# Designing a minibinder for a Methanobacteriaceae regulator

The target is a predicted transcriptional regulator from Methanobacteriaceae, possibly a single domain of it.

Target sequence: MKSECACPIDKAVVLFNKKWTIQLIRDMFFGKKQFKEFQEDKPDLSNKVLSQRLKELENNGLVEKKVLNTTPISSEYHLTEYGKKLNRVIYELAVFILDESDFVEYKDEEVKNQIKNNFKQALNI

Starting minibinder: SNVMSPEIKAKLAEIKREAEAAHAESKNPEEKKKLEQLIALADDLMAAKDKDDAKAHVYEYLLIMEDRPEHLNPTVLKILAKLSEVLAD

Computed backbone of the complex, before any changes:
């Protein structure tokens, strides 16, 4: 069987393997909605790449664009009900790094717990 | 550089005047409405903090309009292309 019986992880890779995709989903859980907001903490995220990622997320049904009646016209980007189901995926990615890695910035238990609580709240877990 | 130079602002003002002239000549209500959007966009570009800020305005506009080919208008597309190209350098 060619790709007809592809592993579910292969499907997930197609959705998430590009730089910035997971970070944009995280940002939307944390309340960012507008094009410029996504760039505020990402100096290497170009307008072209951001445009491509948002378009891909919309095409995959994870994000919807809500066009605002402004002049000039503007938009907000929101997780769909399907996209919101990624909350636990985002959480488990964070927890794996916090609990199982040796990165020095996460060795302090109070720092770890604060980060976990911030994610739980943003992700509604 | 990332600076919104006087030369770039002057080019944006010229393109804005072109959009205003097209707006005044247009008898198509849909075209006039889209030209009003481009006139407002040109103002936002001239007021932008730097070229990256201005480019973000253009890219957001393109994302909204790019997927609407039935709304494509040669006059509107020409002016939008000029706005985008001024920032590209």
């Amino acid at each position: 069987m060619k790709s007809e019986c592809a592993c579910p992880i292969d499907k997930a890779v197609v959705l998430f393997n590009k730089k910035w995709t997971i970070q944009l989903i995280r940002d939307m859980f944390f309340g960012k909605k507008q094009f410029k907001e996504f760039q505020e903490d990402k100096p290497d995220l170009s307008n072209k790449v951001l445009s491509q990622r948002l378009k891909e997320l919309e095409n995959n049904g994870l994000v919807e664009k809500k066009v605002l009646n402004t002049t000039p016209i503007s938009s907000e980007y929101h997780l769909t009900e399907y996209g919101k189901k990624l909350n636990r995926v985002i959480y488990e990615l964070a927890v794996f790094i916090l609990d199982e890695s040796d990165f020095v910035e996460y060795k302090d238990e109070e720092v770890k717990n604060q980060i976990k609580n911030n994610f739980k709240q943003a992700l509604n877990i | 550089s990332n600076v919104m130079s006087p030369e770039i602002k002057a080019k944006l003002a010229e393109i804005k005047r072109e959009a205003e002239a097209a707006h005044a000549e247009s008898k198509n209500p849909e075209e006039k409405k889209k030209l009003e959007q481009l006139i407002a966009l040109a103002d936002d570009l001239m007021a932008a903090k730097d070229k990256d800020d201005a480019k973000a305005h253009v890219y957001e506009y393109l994302l909204i309009m790019e997927d609407r080919p039935e709304h494509l208008n040669p006059t509107v597309l020409k002016i939008l292309a000029k706005l985008s190209e001024v920032l590209a350098d």

Every structure and binding outcome here is a computed prediction, and none comes from an experiment.

## The face of binder helix 3

The first variant was Ala56→Asn/Ile64→Phe. In binder helix 3, Ala56 rested against the target's Phe35 and Lys36, while Ile64 lay across Val67, Ile73, Ser74 and Ser75. The variant ranked lower than the starting design and could not be placed reliably on the target. Both replacements were bulkier, so either may have crowded a close fit.

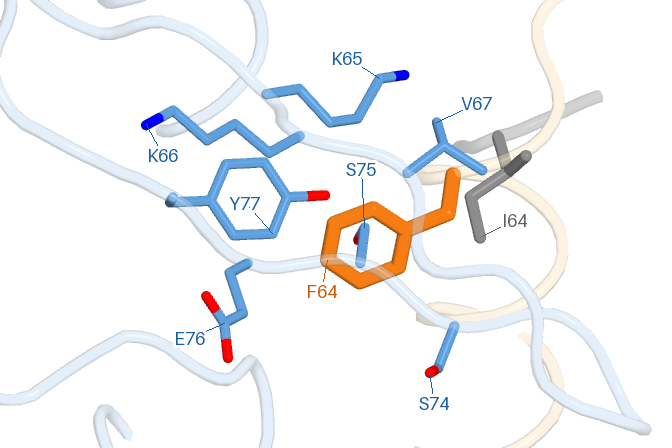
Ile64→Phe overlaid on the earlier pose near target Val67, Ser74 and Ser75, with the old side chain gray, the new one orange and target residues blue. Only one of the repeated predictions is pictured each time, with dashes for its possible hydrogen bonds; the text counts only contacts that most of the models share.

Glu60→Tyr/Leu63→Phe changed the same helix. Glu60 touched target Phe35 and Ser74 and hydrogen-bonded to the Ser75 backbone. Leu63 met Phe35, Ser51 and Lys55, and its backbone bonded to Lys65. Computed binding went down, and no dependable binding position emerged. The rings may have been too large, or the glutamate's hydrogen bond may have been missed.

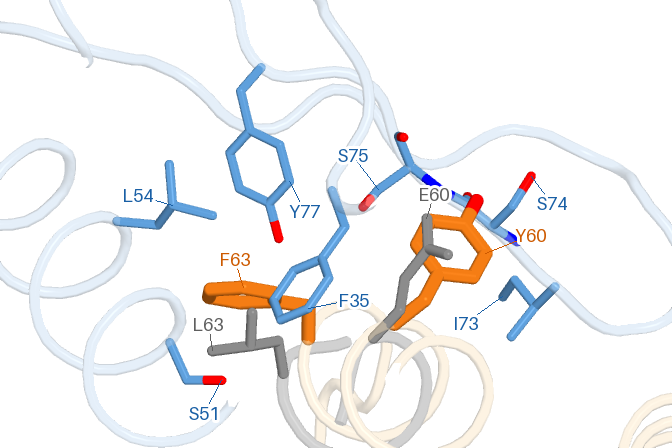
Glu60→Tyr/Leu63→Phe overlaid on the earlier pose, with target Phe35, Ser51 and Ser75.

Asp53→Gly removed a side chain that formed a salt bridge with target Lys36. The ranking was essentially unchanged, so the starting design remained the current lead. Gly53 made no lasting contact, and binder Ala56 and His57 also lost touch with Lys36. These contacts apparently added little, as often happens when a charged pair competes with water.

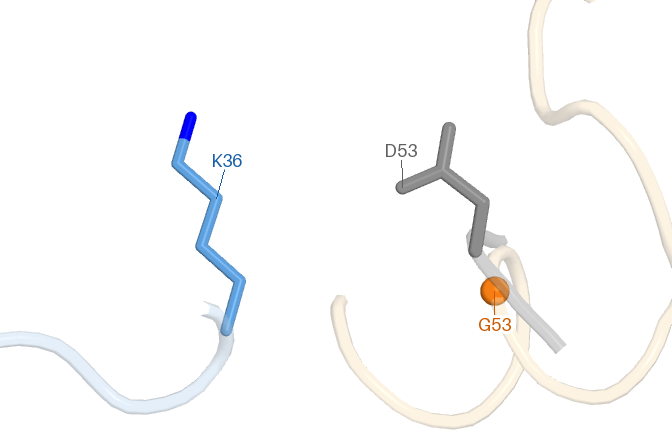
Asp53→Gly beside target Lys36.

## Contacts with the target's Pro72 and Asn47

In Leu41→Asn/Lys55→Tyr, both original binder residues made only glancing contacts: Leu41 in helix 2 with target Pro72, and Lys55 in helix 3 with Asn47. This variant was predicted to bind worse, and its placement was uncertain. Asparagine is a poor substitute for leucine beside a nonpolar proline ring, although the tyrosine could also have been responsible.

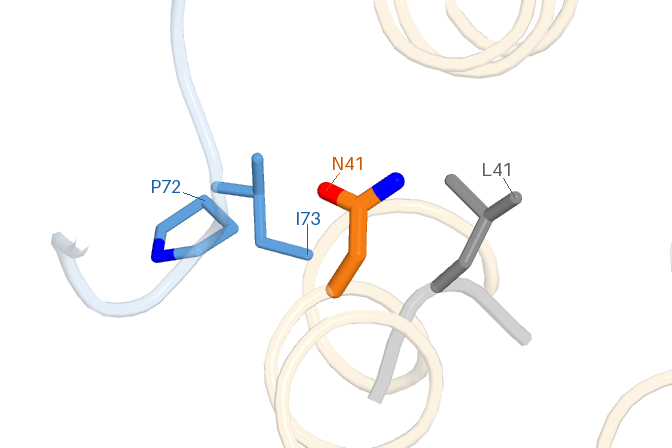
Leu41→Asn near target Pro72 and Ile73.

Asp52→Asn/Asp53→Gly removed two negative charges from helix 3. Asp52 grazed target Asn47, and Asp53 held the salt bridge to Lys36. The predicted effect was positive, and this variant became the current lead. The backbone of Asn52 now hydrogen-bonded to Asn47, while the Lys36 contacts vanished as before. Since Gly53 alone had been neutral, Asn52 probably made the difference, at least alongside the glycine, perhaps by letting the helix settle closer to Asn47.

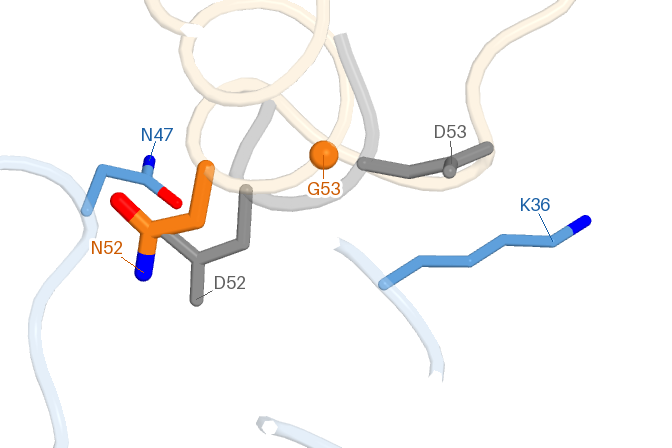
Asp52→Asn/Asp53→Gly with target Asn47 and Lys36.

## Helix 3 against the target's strands

Next came Glu60→Thr/Ile64→Leu. In the current lead, Glu60 leaned on target Phe35, and Ile64 still covered Val67 and the stretch from Ile73 to Ser75. The variant ranked far lower, with no trustworthy arrangement of the two proteins. Threonine lacks glutamate's reach and leucine branches differently from isoleucine, so either could have spoiled the fit.

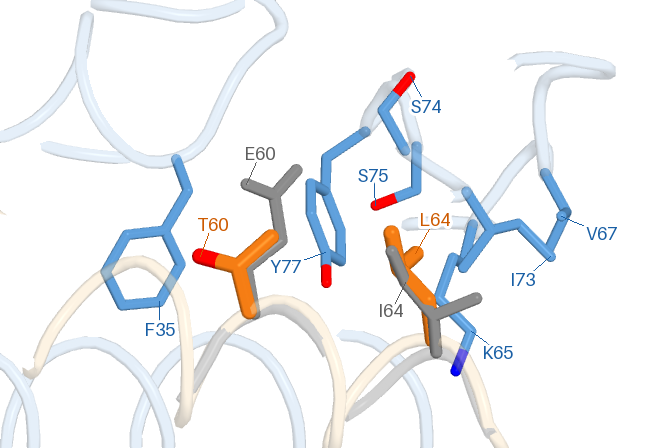
Glu60→Thr/Ile64→Leu overlaid on the earlier pose, with target Phe35, Val67, Ile73 and Ser75.

Glu60→Asp kept the charge of the residue lying against target Phe35 but shortened it by one carbon. The binder was predicted to bind more weakly, and its position became unclear. Negative charge alone was evidently not enough, which suggested that glutamate's length mattered.

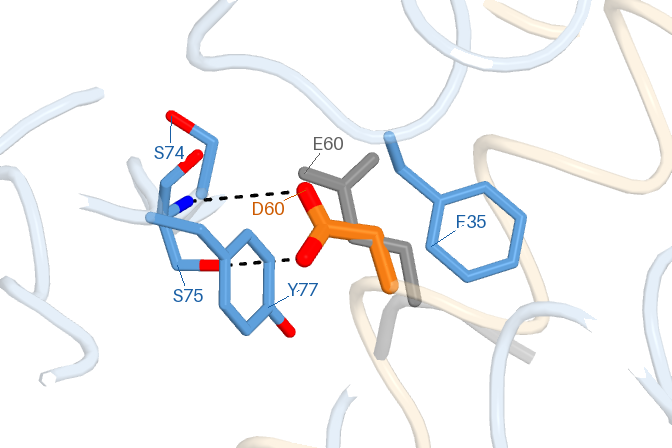
Glu60→Asp near target Phe35, Ser74 and Ser75.

Ile64→Leu/Glu66→Phe paired the leucine swap over target Val67 and Ile73 with a change at Glu66, whose initial salt bridge to target Lys55 was absent in the current lead. Computed binding fell sharply, and the complex could not be modelled with confidence. Leu64 had now appeared in two large losses, casting suspicion on its shape, though it was never tested alone.

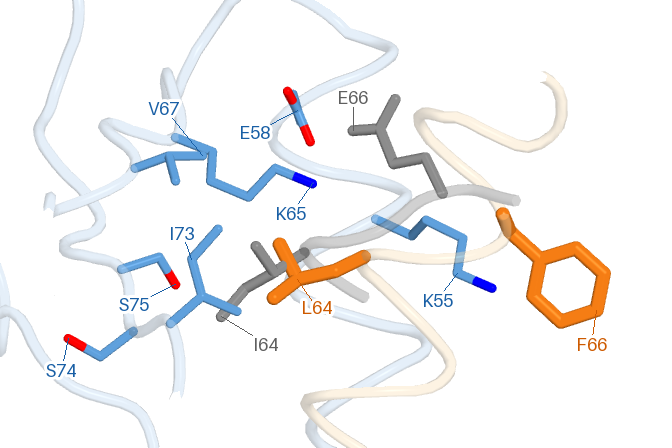
Ile64→Leu/Glu66→Phe overlaid on the earlier pose, with target Lys55, Val67 and Ile73.

## Around the target's Thr71–Pro72 loop and Lys36

Glu36→Ala/Asp44→Asn took two acids out of binder helix 2, where Glu36 brushed target Thr71 and Asp44 sat against Pro72. The variant ranked about level with the current lead and was not kept. Ala36 and Asn44 made the same contacts as their predecessors, suggesting that neither contact depended on charge.

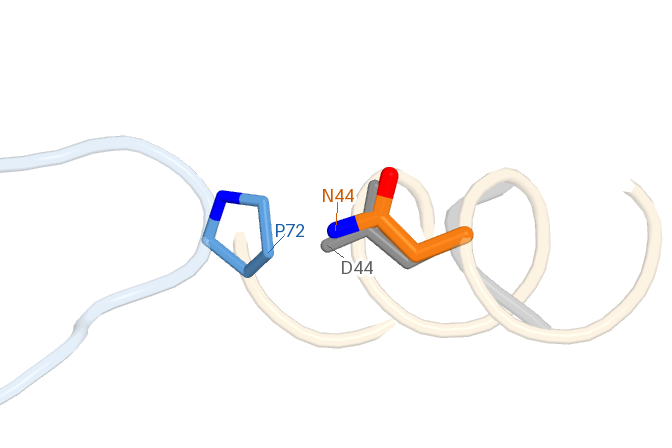
Asp44→Asn against target Pro72.

His57→Thr/Leu83→Met changed residues in helices 3 and 4, neither of which was in stable contact with the target. The variant was predicted to bind much more tightly and took over as the current lead. Thr57 only skimmed target Lys36, and Met83 made no persistent contact, but the interface shifted around them.

Binder Leu41 settled onto Pro72, Ala56 regained Lys36, and Lys49 formed a salt bridge with target Glu40. Meanwhile, binder Gln37 lost its packing against Ile73, Tyr59 left Lys48, and Asn52 gave up its bond to Asn47. The gain probably came from a reseating of the binder, and it could not be assigned to either mutation alone.

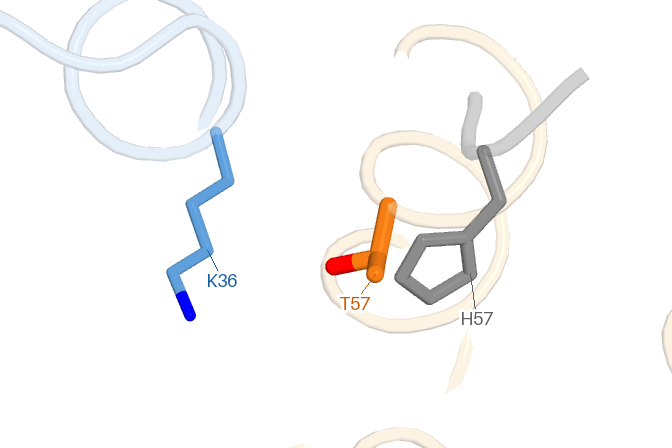
His57→Thr beside target Lys36.

Glu31→Gln/Ala40→Gly altered helix 2, where Glu31 had no regular partner on the target and Ala40 nestled against Thr71 and Pro72. The predicted effect was strongly negative. Gln31 remained out of contact, while Gly40 kept only a faint touch on Pro72. Losing the alanine methyl was the likelier cause, since glycine both leaves a gap and tends to destabilize a helix.

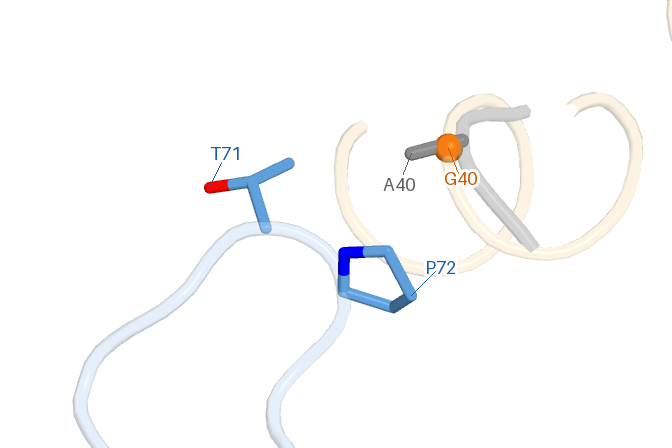
Ala40→Gly next to target Thr71 and Pro72.

Ala40→Glu/Ala56→Asn enlarged two binder alanines, the first facing target Thr71 and Pro72, the second Phe35 and Lys36. The variant was predicted to bind far worse, and no clear docking position was found. Either site may have lacked room for a longer, polar side chain.

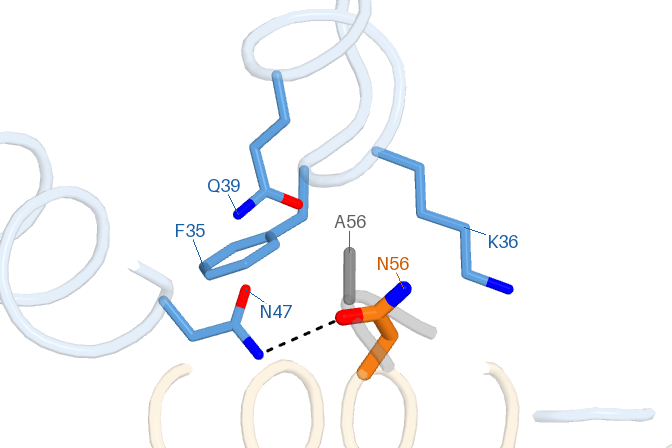
Ala56→Asn among target Phe35, Lys36, Gln39 and Asn47.

## The surfaces around the target's Phe35 and Ile73

Glu60→Arg reversed the charge of a residue that, in the current lead, touched target Phe35 and hydrogen-bonded to both the backbone and side chain of Ser75. Computed binding dropped steeply, leaving the binder's placement unresolved. Arginine's side chain donates hydrogen bonds where glutamate's accepts them, and it is also larger, so it probably could not serve the same site.

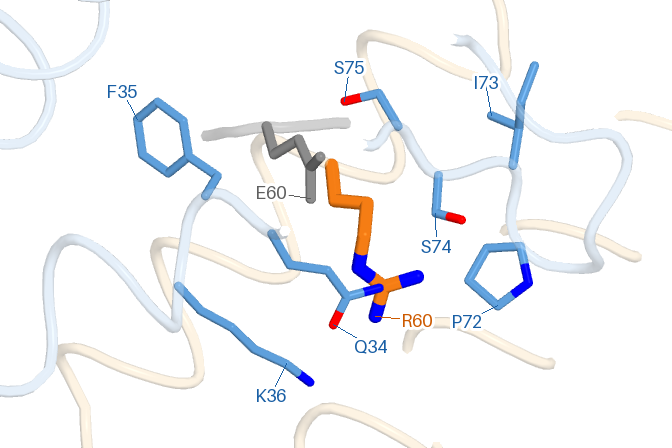
Glu60→Arg overlaid on the earlier pose, with target Phe35, Lys36 and Ser75.

Leu41→Arg replaced the helix 2 leucine that now lay against target Pro72. This variant ranked much lower and had no well-defined bound position. The result fitted the earlier variant containing Asn41, and suggested that a compact nonpolar group suited the proline better than a polar or charged one.

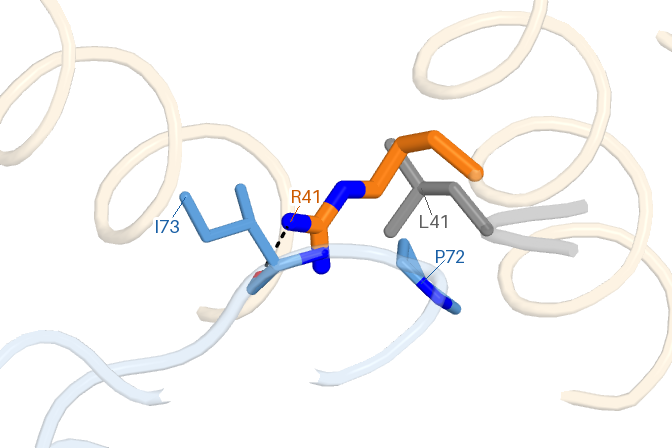
Leu41→Arg near target Pro72 and Ile73.

Thr57→Trp/Asp67→Tyr put aromatic rings on helix 3, where Thr57 lightly touched target Lys36 and Asp67 had no consistent contact. The predicted effect was large and negative, and the modelled complex was unreliable. Tryptophan may have been too big for a position where threonine had accompanied a gain, but Tyr67 could not be ruled out.

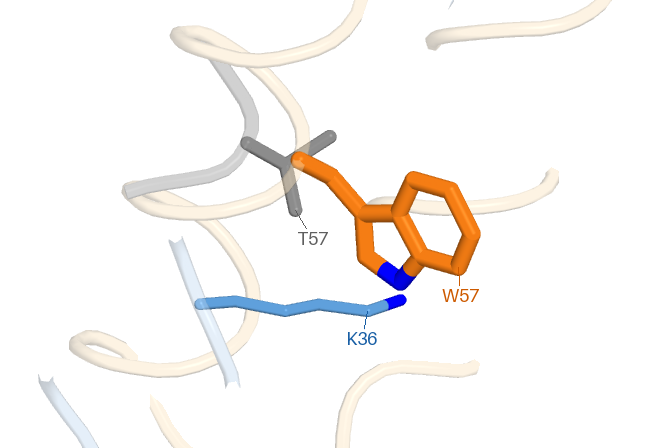
Thr57→Trp overlaid on the earlier pose beside target Lys36.

In Asp44→Glu/Tyr59→Arg, the original aspartate contacted target Pro72 and the tyrosine lay against Phe35 and Asn47. The binder was predicted to bind much more weakly, without a convincing orientation. Arginine removed an aromatic partner for Phe35 and brought positive charge near target Lys48, although the longer acid at position 44 may also have contributed.

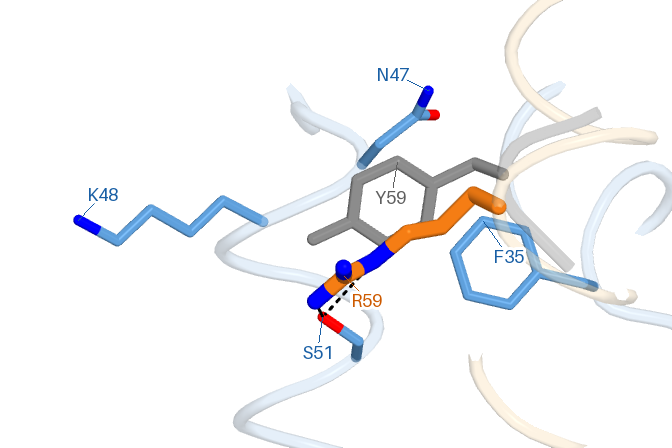
Tyr59→Arg with target Phe35, Asn47, Lys48 and Ser51.

His71→Met changed a binder loop residue that had no sustained contact with the target. Computed binding went up, making this the current lead. Met71 did not engage the target either, but nearby binder Arg68 now rested on Ile73. The methionine may have worked indirectly, by adjusting the loop that carries Arg68.

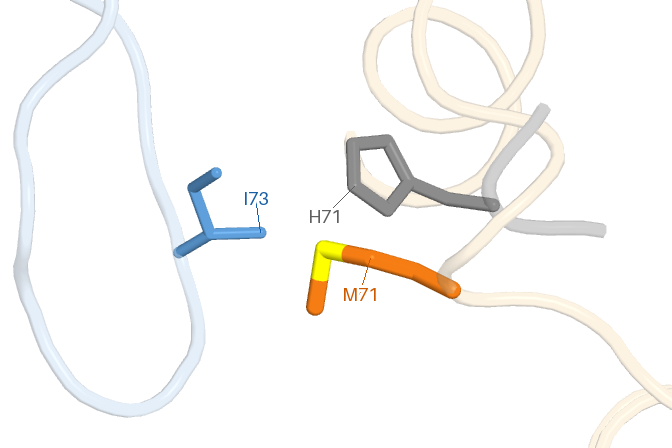
His71→Met with target Ile73.

Leu41→Tyr/Glu60→Phe placed rings at the leucine touching target Pro72 and the glutamate engaging Phe35 and Ser75. The variant ranked far below the current lead and could not be positioned with any certainty. Phenylalanine cannot make glutamate's side-chain hydrogen bonds, and tyrosine may have been too bulky beside the proline.

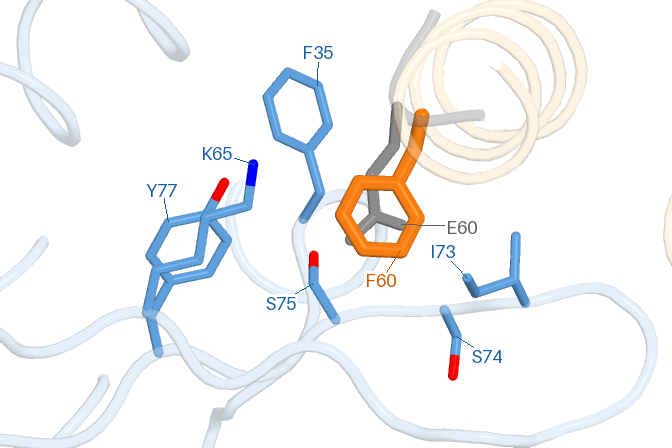
Glu60→Phe overlaid on the earlier pose, with target Phe35, Ile73 and Ser75.

## What this target wants from a binder

The best design carried Asp52→Asn/Asp53→Gly/His57→Thr/His71→Met/Leu83→Met. It ranked far higher than the starting design, and its interface was predicted with confidence.

Final sequence: SNVMSPEIKAKLAEIKREAEAAHAESKNPEEKKKLEQLIALADDLMAAKDKNGAKATVYEYLLIMEDRPEMLNPTVLKILAKMSEVLAD

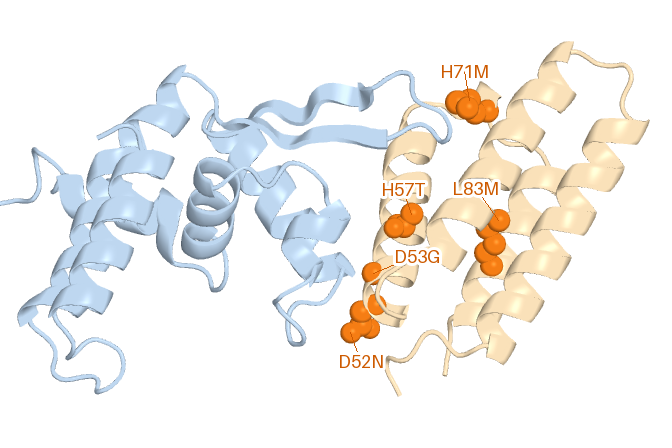
The whole final complex, with the target pale blue, the binder pale orange and the side chains that differ from the start as orange spheres.

The predictions favored a close fit around the target's Phe35, supplied by a small Ala56, an aromatic Tyr59, an aliphatic Leu63 and Glu60, which also hydrogen-bonded to Ser75. Glutamate at position 60 was the best-supported preference: every variant replacing it ranked lower, including the single changes to aspartate and arginine. Next to this patch, the branched Ile64 covered target Ile73 through Ser75. The preferences at positions 56, 59, 63 and 64 were less certain, because they came only from paired mutations.

On the target's Thr71–Ile73 loop, the predictions favored alanine at binder position 40 and leucine at 41, with Asp44 or the similarly sized asparagine beside Pro72. Binder Gln37 bonded to the Ile73 backbone, Tyr61 touched Pro72 and Ile73, and Arg68 lay against Val67 and Ile73. Elsewhere, binder Lys49 paired with target Glu40, whereas the original salt bridge to target Lys36 appeared dispensable.

The predictions argued against adding aromatic bulk to the contact face, putting polar or charged groups in place of its nonpolar residues, or trimming Ala40 to glycine. They favored keeping those central contacts and varying the margins, since every improvement included a mutation at a residue that had scarcely touched the target, if at all.